Mutating a nanobody against a glyoxalase-family protein

The target is a glyoxalase/fosfomycin resistance/dioxygenase domain-containing protein from Pseudomonadota.

Target sequence: MDQILAIRPFVPAKDFDASKRFYRALGFTLTHEDESIAILKLGSFSFILQNFYAKEFAENCMIQLLVRDVDSWWQKTKPGELVEQFSVNAPREPALQSWGMKVGFIFDPSGVLWHVAEVPF

Starting nanobody, numbered sequentially along the chain: QVQLVEYGGGSVQAGGYLRLSCVASGSISSINAYGWYRQAPGKERELVASILRDGKTVYADSVKGRFTISRDNAKNTVYLQMNSLKPEDTAVYYCAASTPHSPDPDYWGQGTQVTVSS

A model of the two together, with the target as the first chain:
Amino acid sequence: MDQILAIRPFVPAKDFDASKRFYRALGFTLTHEDESIAILKLGSFSFILQNFYAKEFAENCMIQLLVRDVDSWWQKTKPGELVEQFSVNAPREPALQSWGMKVGFIFDPSGVLWHVAEVPF
Amino acid sequence: QVQLVEYGGGSVQAGGYLRLSCVASGSISSINAYGWYRQAPGKERELVASILRDGKTVYADSVKGRFTISRDNAKNTVYLQMNSLKPEDTAVYYCAASTPHSPDPDYWGQGTQVTVSS
Repeated sequence: MDQILAIRPFVPAKDFDASKRFYRALGFTLTHEDESIAILKLGSFSFILQNFYAKEFAENCMIQLLVRDVDSWWQKTKPGELVEQFSVNAPREPALQSWGMKVGFIFDPSGVLWHVAEVPF
Repeated sequence: QVQLVEYGGGSVQAGGYLRLSCVASGSISSINAYGWYRQAPGKERELVASILRDGKTVYADSVKGRFTISRDNAKNTVYLQMNSLKPEDTAVYYCAASTPHSPDPDYWGQGTQVTVSS
């Protein structure tokens, strides 16, 4: 029996409320919050959004989200529609990367970079 | 600072072949991957092939079996052998070099035109 229940990274937020709204718009569910943290869940996976910001931490924080079909996920999620609403850097459409994965890139409001990478069945 | 210079572009009939070369110079020790990208008019730039430091190669489905990427470390040169060329392969071809942490290649060449006539 595996004793490990989860690994949850801490993710910084420059504007905590804006980041919460951003991740909910991406399809995450907010399952717990207080003034210092929010737990954001997608399926069985989660991370902890911190009401804490350091530029070098946020802009060097990268998270890989593995999906079975990145084009389908992208079409459903429509991350390009969040650009004006949240003043984020424009996402990069899924494309074959030099390391062999098909990856789309999403920036959050604090400069955190998400790699949405495809691992087909 | 890395400089990349492409050679070998040109015009060829469908079914023909071309070999592109990319000579890298400068601070190349940090480069994890070299790649060939192409851009046809009105289309987005796309990866054609890449070769990683460990020798692993990656190919776009549209070129598998027809194109081969290789490198000569002694000459700091990356090659793209393009066989069985089709009009759909017509594009400007760019050499690019990547470090491990960037979502985009860090360095780009000027590009070389490849034109395939029917």

All structures and outcomes described here are a model's predictions, not laboratory measurements.

Round 1 makes two mutations in the binder's CDR3 loop, S98R and S102H. Binder Ser98 grazes the target's own Ser98, and binder Ser102 grazes target Trp99. By the model, the variant is about as likely to bind as the starting design, which is retained. Arg98 hydrogen-bonds to target Ser98 and lies against target Trp99, while His102 meets target Met62, so added contacts need not mean a better design.

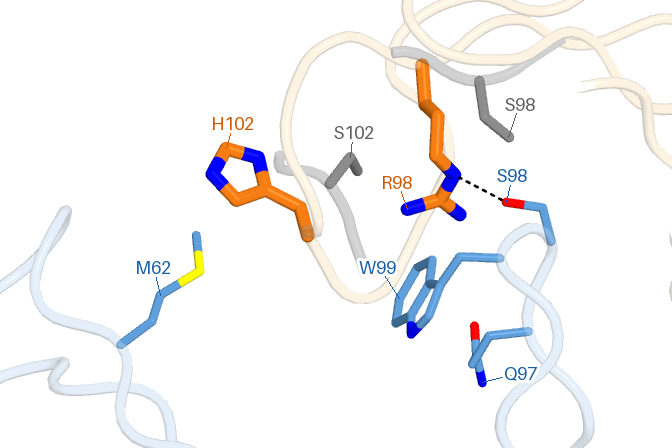
S98R and S102H near target Met62, Gln97, Ser98 and Trp99, with old side chains gray, new ones orange and target residues blue. In every panel, a dashed line is a polar contact in that particular model; only those that persist from model to model count as bonds in the text.

Round 2 tries H101Y in CDR3, where the histidine makes only glancing contact with target Met62. The model finds this design more likely to bind, and it becomes the best so far. Tyr101 rests against target Trp99, and its larger ring probably offers the indole a better packing surface.

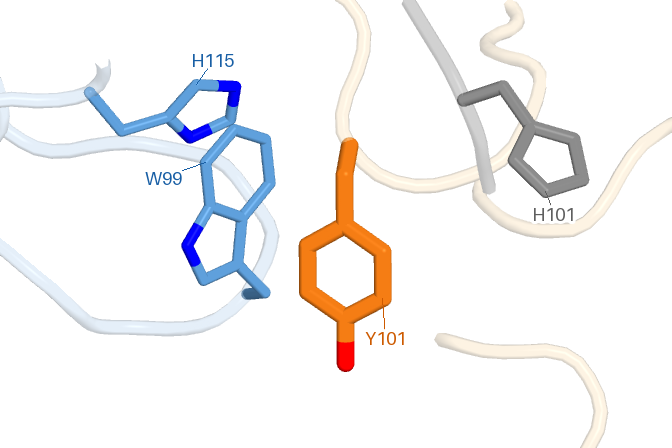
H101Y beside target Trp99 and His115.

In round 3, D104S replaces a CDR3 aspartate that forms a salt bridge with target Arg92. The predicted chance of binding hardly moves, and Asp104 stays. Serine only brushes the arginine, which suggests that the charge pair contributes little, as is common where water competes for both partners.

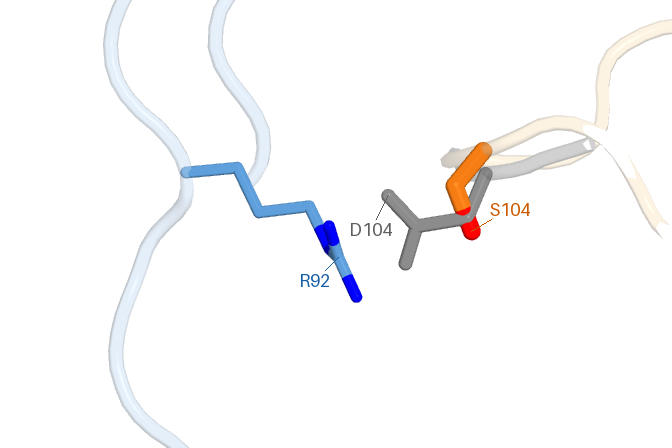
D104S beside target Arg92.

Round 4 combines L52V in CDR2 with P103E in CDR3. Leu52 lightly touches target Ser98, while Pro103 sits against target Phe105 and Leu113. The variant is far less likely to bind, by the model, and is discarded. It has no reliable placement on the target. A charged glutamate would plausibly be costly in that hydrophobic patch, but the shorter valine may share the blame.

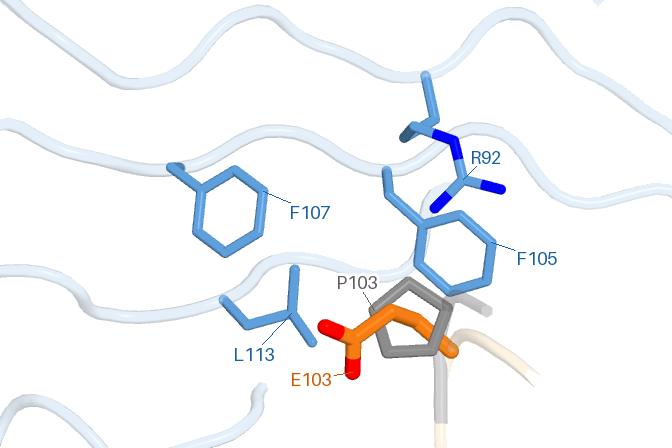
P103E with target Arg92, Phe105, Phe107 and Leu113.

Round 5 tests S50G in CDR2. Ser50 nestles against target Ser98 and hydrogen-bonds to its backbone. Binding becomes far less likely in the model, so the serine is kept. No dependable complex emerges. Glycine removes the hydroxyl and loosens the backbone, and either change could undo a closely fitted contact.

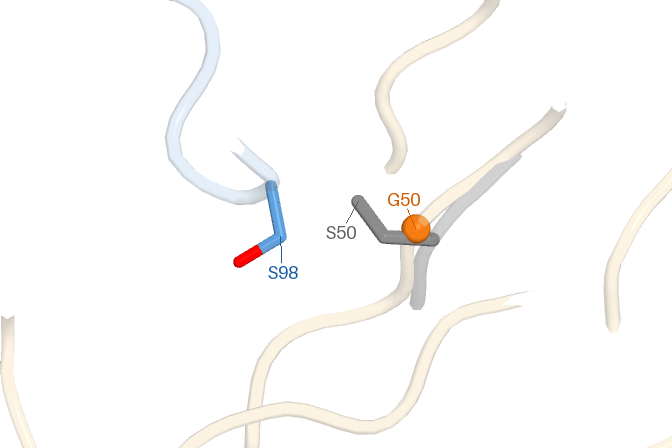
S50G beside target Ser98.

Round 6 pairs S50D with Y101D, replacing the serine bonded to the backbone of target Ser98 and the tyrosine lying on target Trp99. The model rates the pair far less likely to bind than the best design so far, and neither is kept. The binder's position is now uncertain. Burying carboxylates and losing an aromatic ring could both hurt, though this round cannot separate the two mutations.

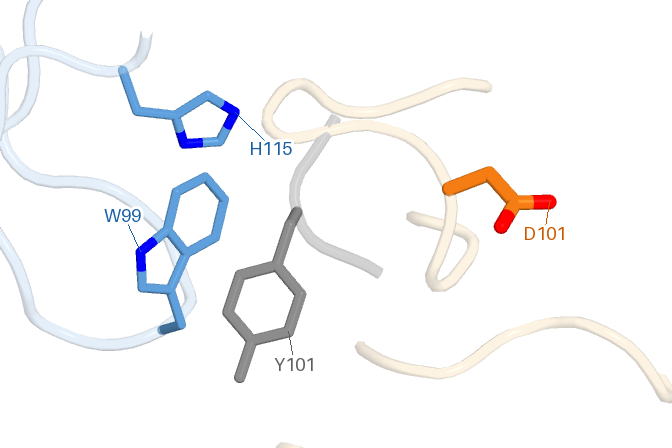
Y101D, overlaid on the earlier design's pose, with target Trp99 and His115.

Round 7 introduces V58Q in CDR2, where valine fits against target Leu96 and Gly100. This design is much less likely to bind, by the model, and Val58 remains. Its contacts cannot be read with confidence, but a longer, polar glutamine seems poorly suited to a close approach between a leucine and the bare backbone of a glycine.

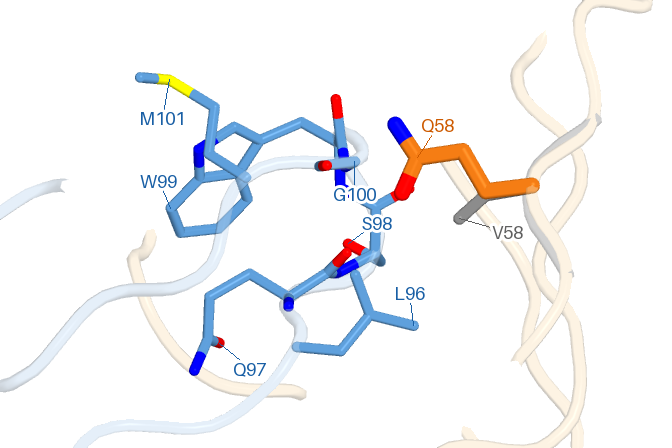
V58Q, overlaid on the earlier design's pose, with target residues Leu96 through Met101.

Round 8 makes A33T in CDR1, at an alanine just within reach of target Ser98. The modelled likelihood of binding is essentially unchanged, and the mutation is set aside. Threonine is just as marginal a contact. Framework Leu47 of the binder now meets target Ser98, with no evident benefit.

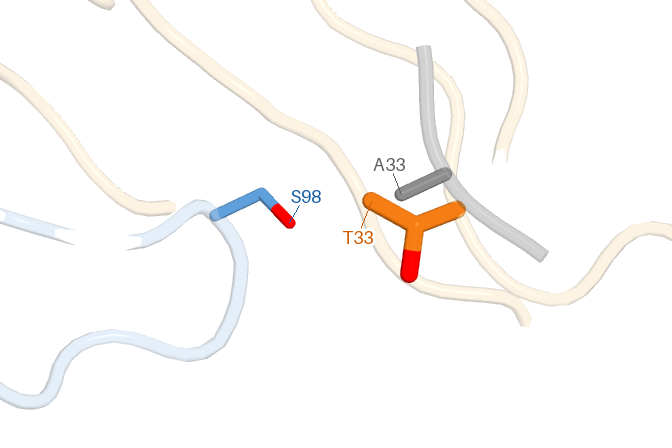
A33T beside target Ser98.

In round 9, P103F replaces the proline seated on target Phe105 and Leu113. The model judges binding far less likely, and proline is retained. There is no trustworthy pose to inspect. Since phenylalanine is also hydrophobic, the position probably needs proline's compact shape or its restraint on the loop backbone.

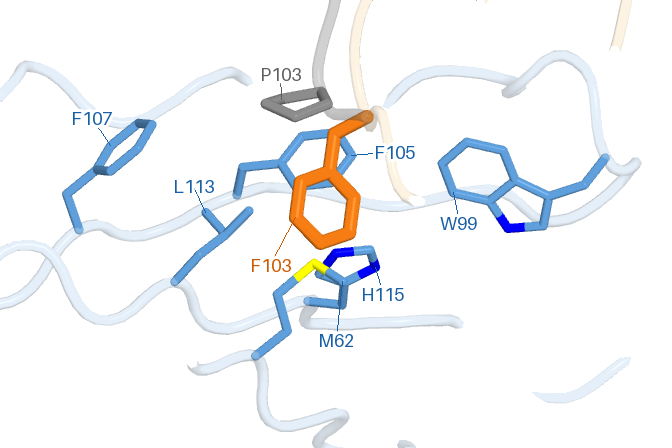
P103F, overlaid on the earlier design's pose, with target Met62, Trp99, Phe105, Phe107, Leu113 and His115.

Round 10 tries S102R, at a serine that skims target Gln97, Trp99 and Phe105. The result is more likely to bind, by the model, and Arg102 joins Tyr101 in the best design so far. The arginine hydrogen-bonds to target Asn60 and the backbone of target Glu59, and lies along target Met62. The backbone of binder Tyr101 also gains a hydrogen bond to target His115. Arginine's reach may help, as may a better seating of the loop.

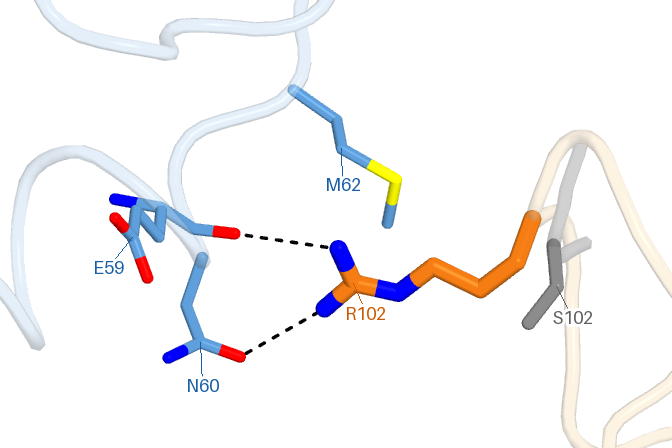
S102R with target Glu59, Asn60 and Met62.

Round 11 combines R53S in CDR2 with S98D in CDR3. Neither original residue holds a lasting contact with the target. Predicted binding is about as likely as before, so neither mutation goes forward. Ser53 stays free of the target, while binder Asp98 hydrogen-bonds to target Ser98 and binder Leu47 leans on that same serine. The new bond may only repay the cost of stripping water from the aspartate.

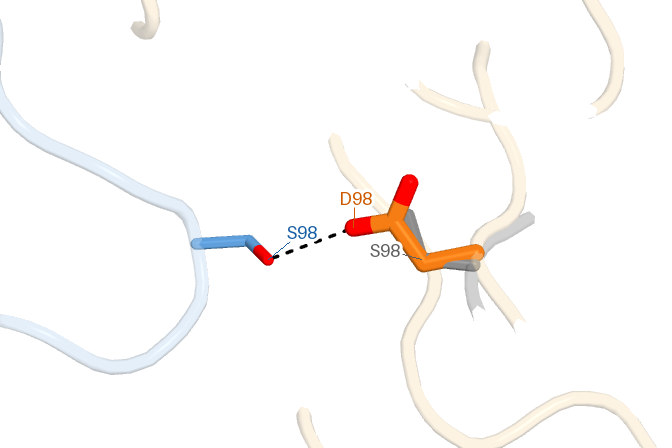
Binder mutation S98D beside target Ser98.

Round 12 makes Y101F and R102Q. Tyr101 contacts target Trp99 and His115, and Arg102 reaches target Glu59, Asn60 and Met62. The model sees little difference in the likelihood of binding, and the best design so far stands. Phe101 preserves both the ring packing and the backbone hydrogen bond, so the tyrosine hydroxyl looks dispensable. Gln102 only grazes target Met62, Trp99 and Phe105, which cautions against attributing the gain in round 10 to arginine's own hydrogen bonds.

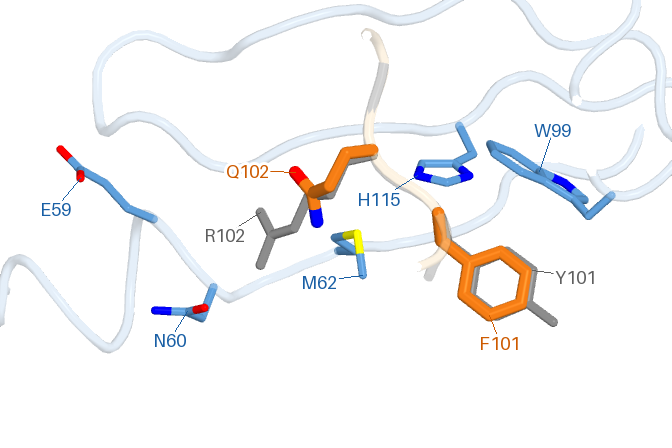
Y101F and R102Q with target Glu59, Asn60, Met62, Trp99 and His115.

Round 13 pairs S50R with R102L. Ser50 is bonded to the backbone of target Ser98, and Arg102 engages target Glu59, Asn60 and Met62. By the model, this variant is far less likely to bind, and it is dropped. No convincing complex forms. Position 102 has tolerated several side chains, so crowding by arginine at position 50 is the likelier cause, although it is not tested alone.

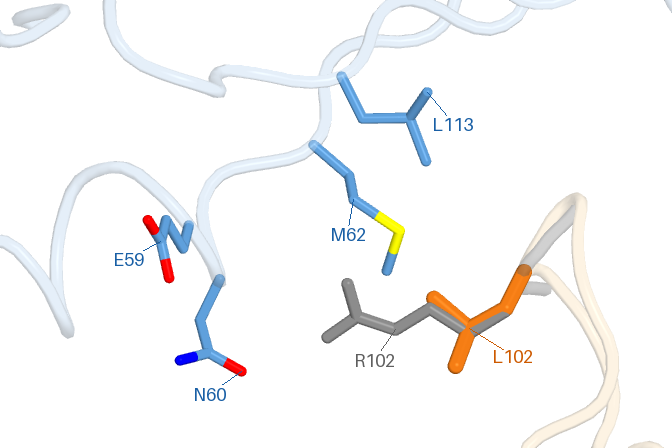
R102L with target Glu59, Asn60, Met62 and Leu113.

Round 14 tests S30R in CDR1 together with S98D, at two binder serines with no persistent target contact. The predicted chance of binding stays level, and both serines remain. Arg30 finds no stable partner, and Asp98 again hydrogen-bonds to target Ser98 without a clear advantage.

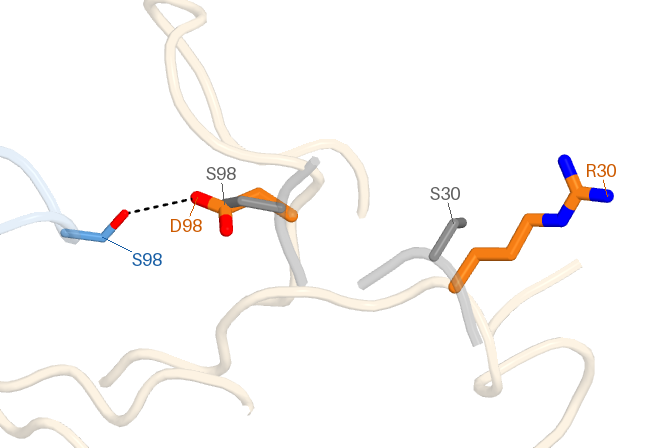
Binder mutations S98D and S30R, with target Ser98.

Round 15 makes K56R in CDR2 and P100T in CDR3, where neither old residue consistently touches the target. The model calls the design more likely to bind, and both mutations are carried forward. The new residues also lack steady contacts, and binder Arg102 loses its hydrogen bond to target Asn60. The contacts do not explain this gain.

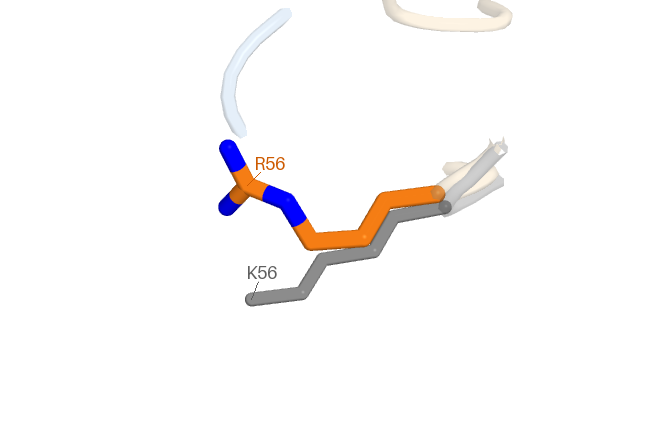
K56R, with no target residue near enough to be drawn.

Round 16 tries Y59T in CDR2, at a tyrosine that brushes target Leu96. Binding is about equally likely in the model, and Tyr59 stays. Threonine keeps the same faint contact, suggesting that the ring does little for this interface.

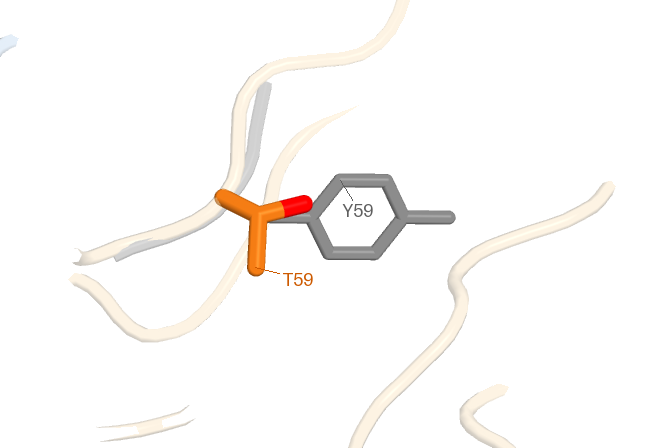
Y59T, with no target residue near enough to be drawn.

Round 17 combines N32F in CDR1 with S98D. Neither Asn32 nor Ser98 of the binder has a regular partner on the target. The variant is more likely to bind, by the model, and becomes the best design so far. Phe32 settles against target Trp99, and Asp98 hydrogen-bonds to target Ser98. Binder Arg102 also gains packing with target Leu113, and binder Pro103 with target Phe107. Since S98D brought no gain in two other pairings, the new aromatic contact is an attractive explanation, but the mutations may act together.

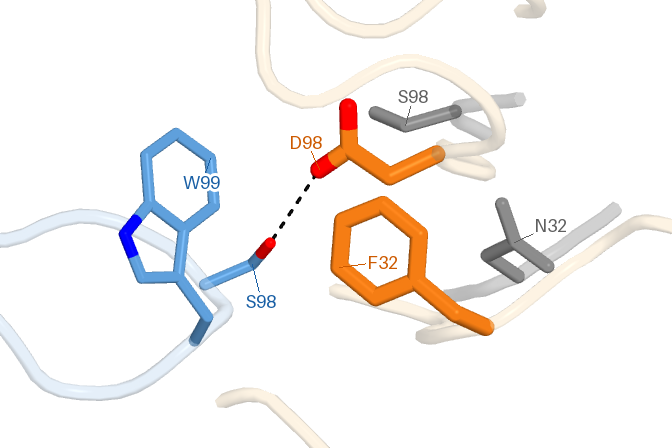
N32F and S98D with target Ser98 and Trp99.

The best design overall carries N32F, K56R, S98D, P100T, H101Y and S102R. The model finds it far more likely to bind than the starting nanobody and predicts its interface with confidence.

Final sequence: QVQLVEYGGGSVQAGGYLRLSCVASGSISSIFAYGWYRQAPGKERELVASILRDGRTVYADSVKGRFTISRDNAKNTVYLQMNSLKPEDTAVYYCAADTTYRPDPDYWGQGTQVTVSS

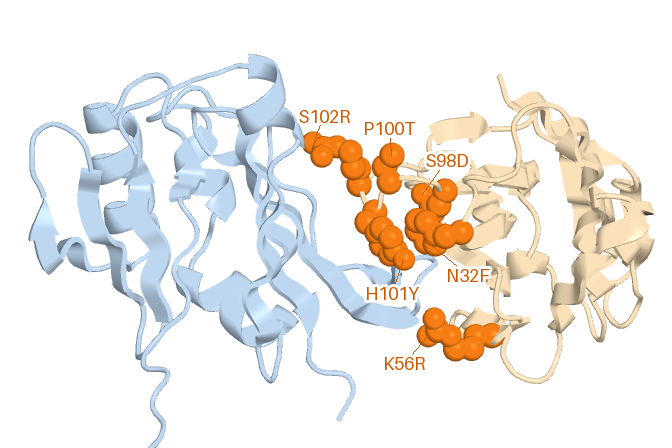
The final complex, with the target pale blue, the binder pale orange and side chains that differ from the start as orange spheres.

The predictions favor a binder that closely fits the target's stretch from Leu96 to Gly100 and the hydrophobic patch around its Phe105. Three compact binder residues appear central: Ser50 offers a hydrogen bond to the backbone of target Ser98, Val58 covers target Leu96 and Gly100, and Pro103 sits on target Arg92, Phe105 and Phe107. Binder Leu47 adds packing against target Leu96 and Gln97. Around target Trp99, the favored design places aromatic and other nonpolar side chains, namely Phe32, Leu52 and Tyr101, with phenylalanine apparently acceptable at 101.

Binder position 102 does better with arginine than serine, though glutamine serves about as well alongside Phe101. The Asp104 salt bridge and the Asp98 hydrogen bond seem secondary, and Arg56 and Thr100 help as a pair for reasons that remain unclear. The predictions argue against glycine at 50, glutamine at 58 and a bulky ring at 103. On the weaker evidence of paired mutations, they also disfavor charged side chains at 50 and acidic ones at 101 and 103.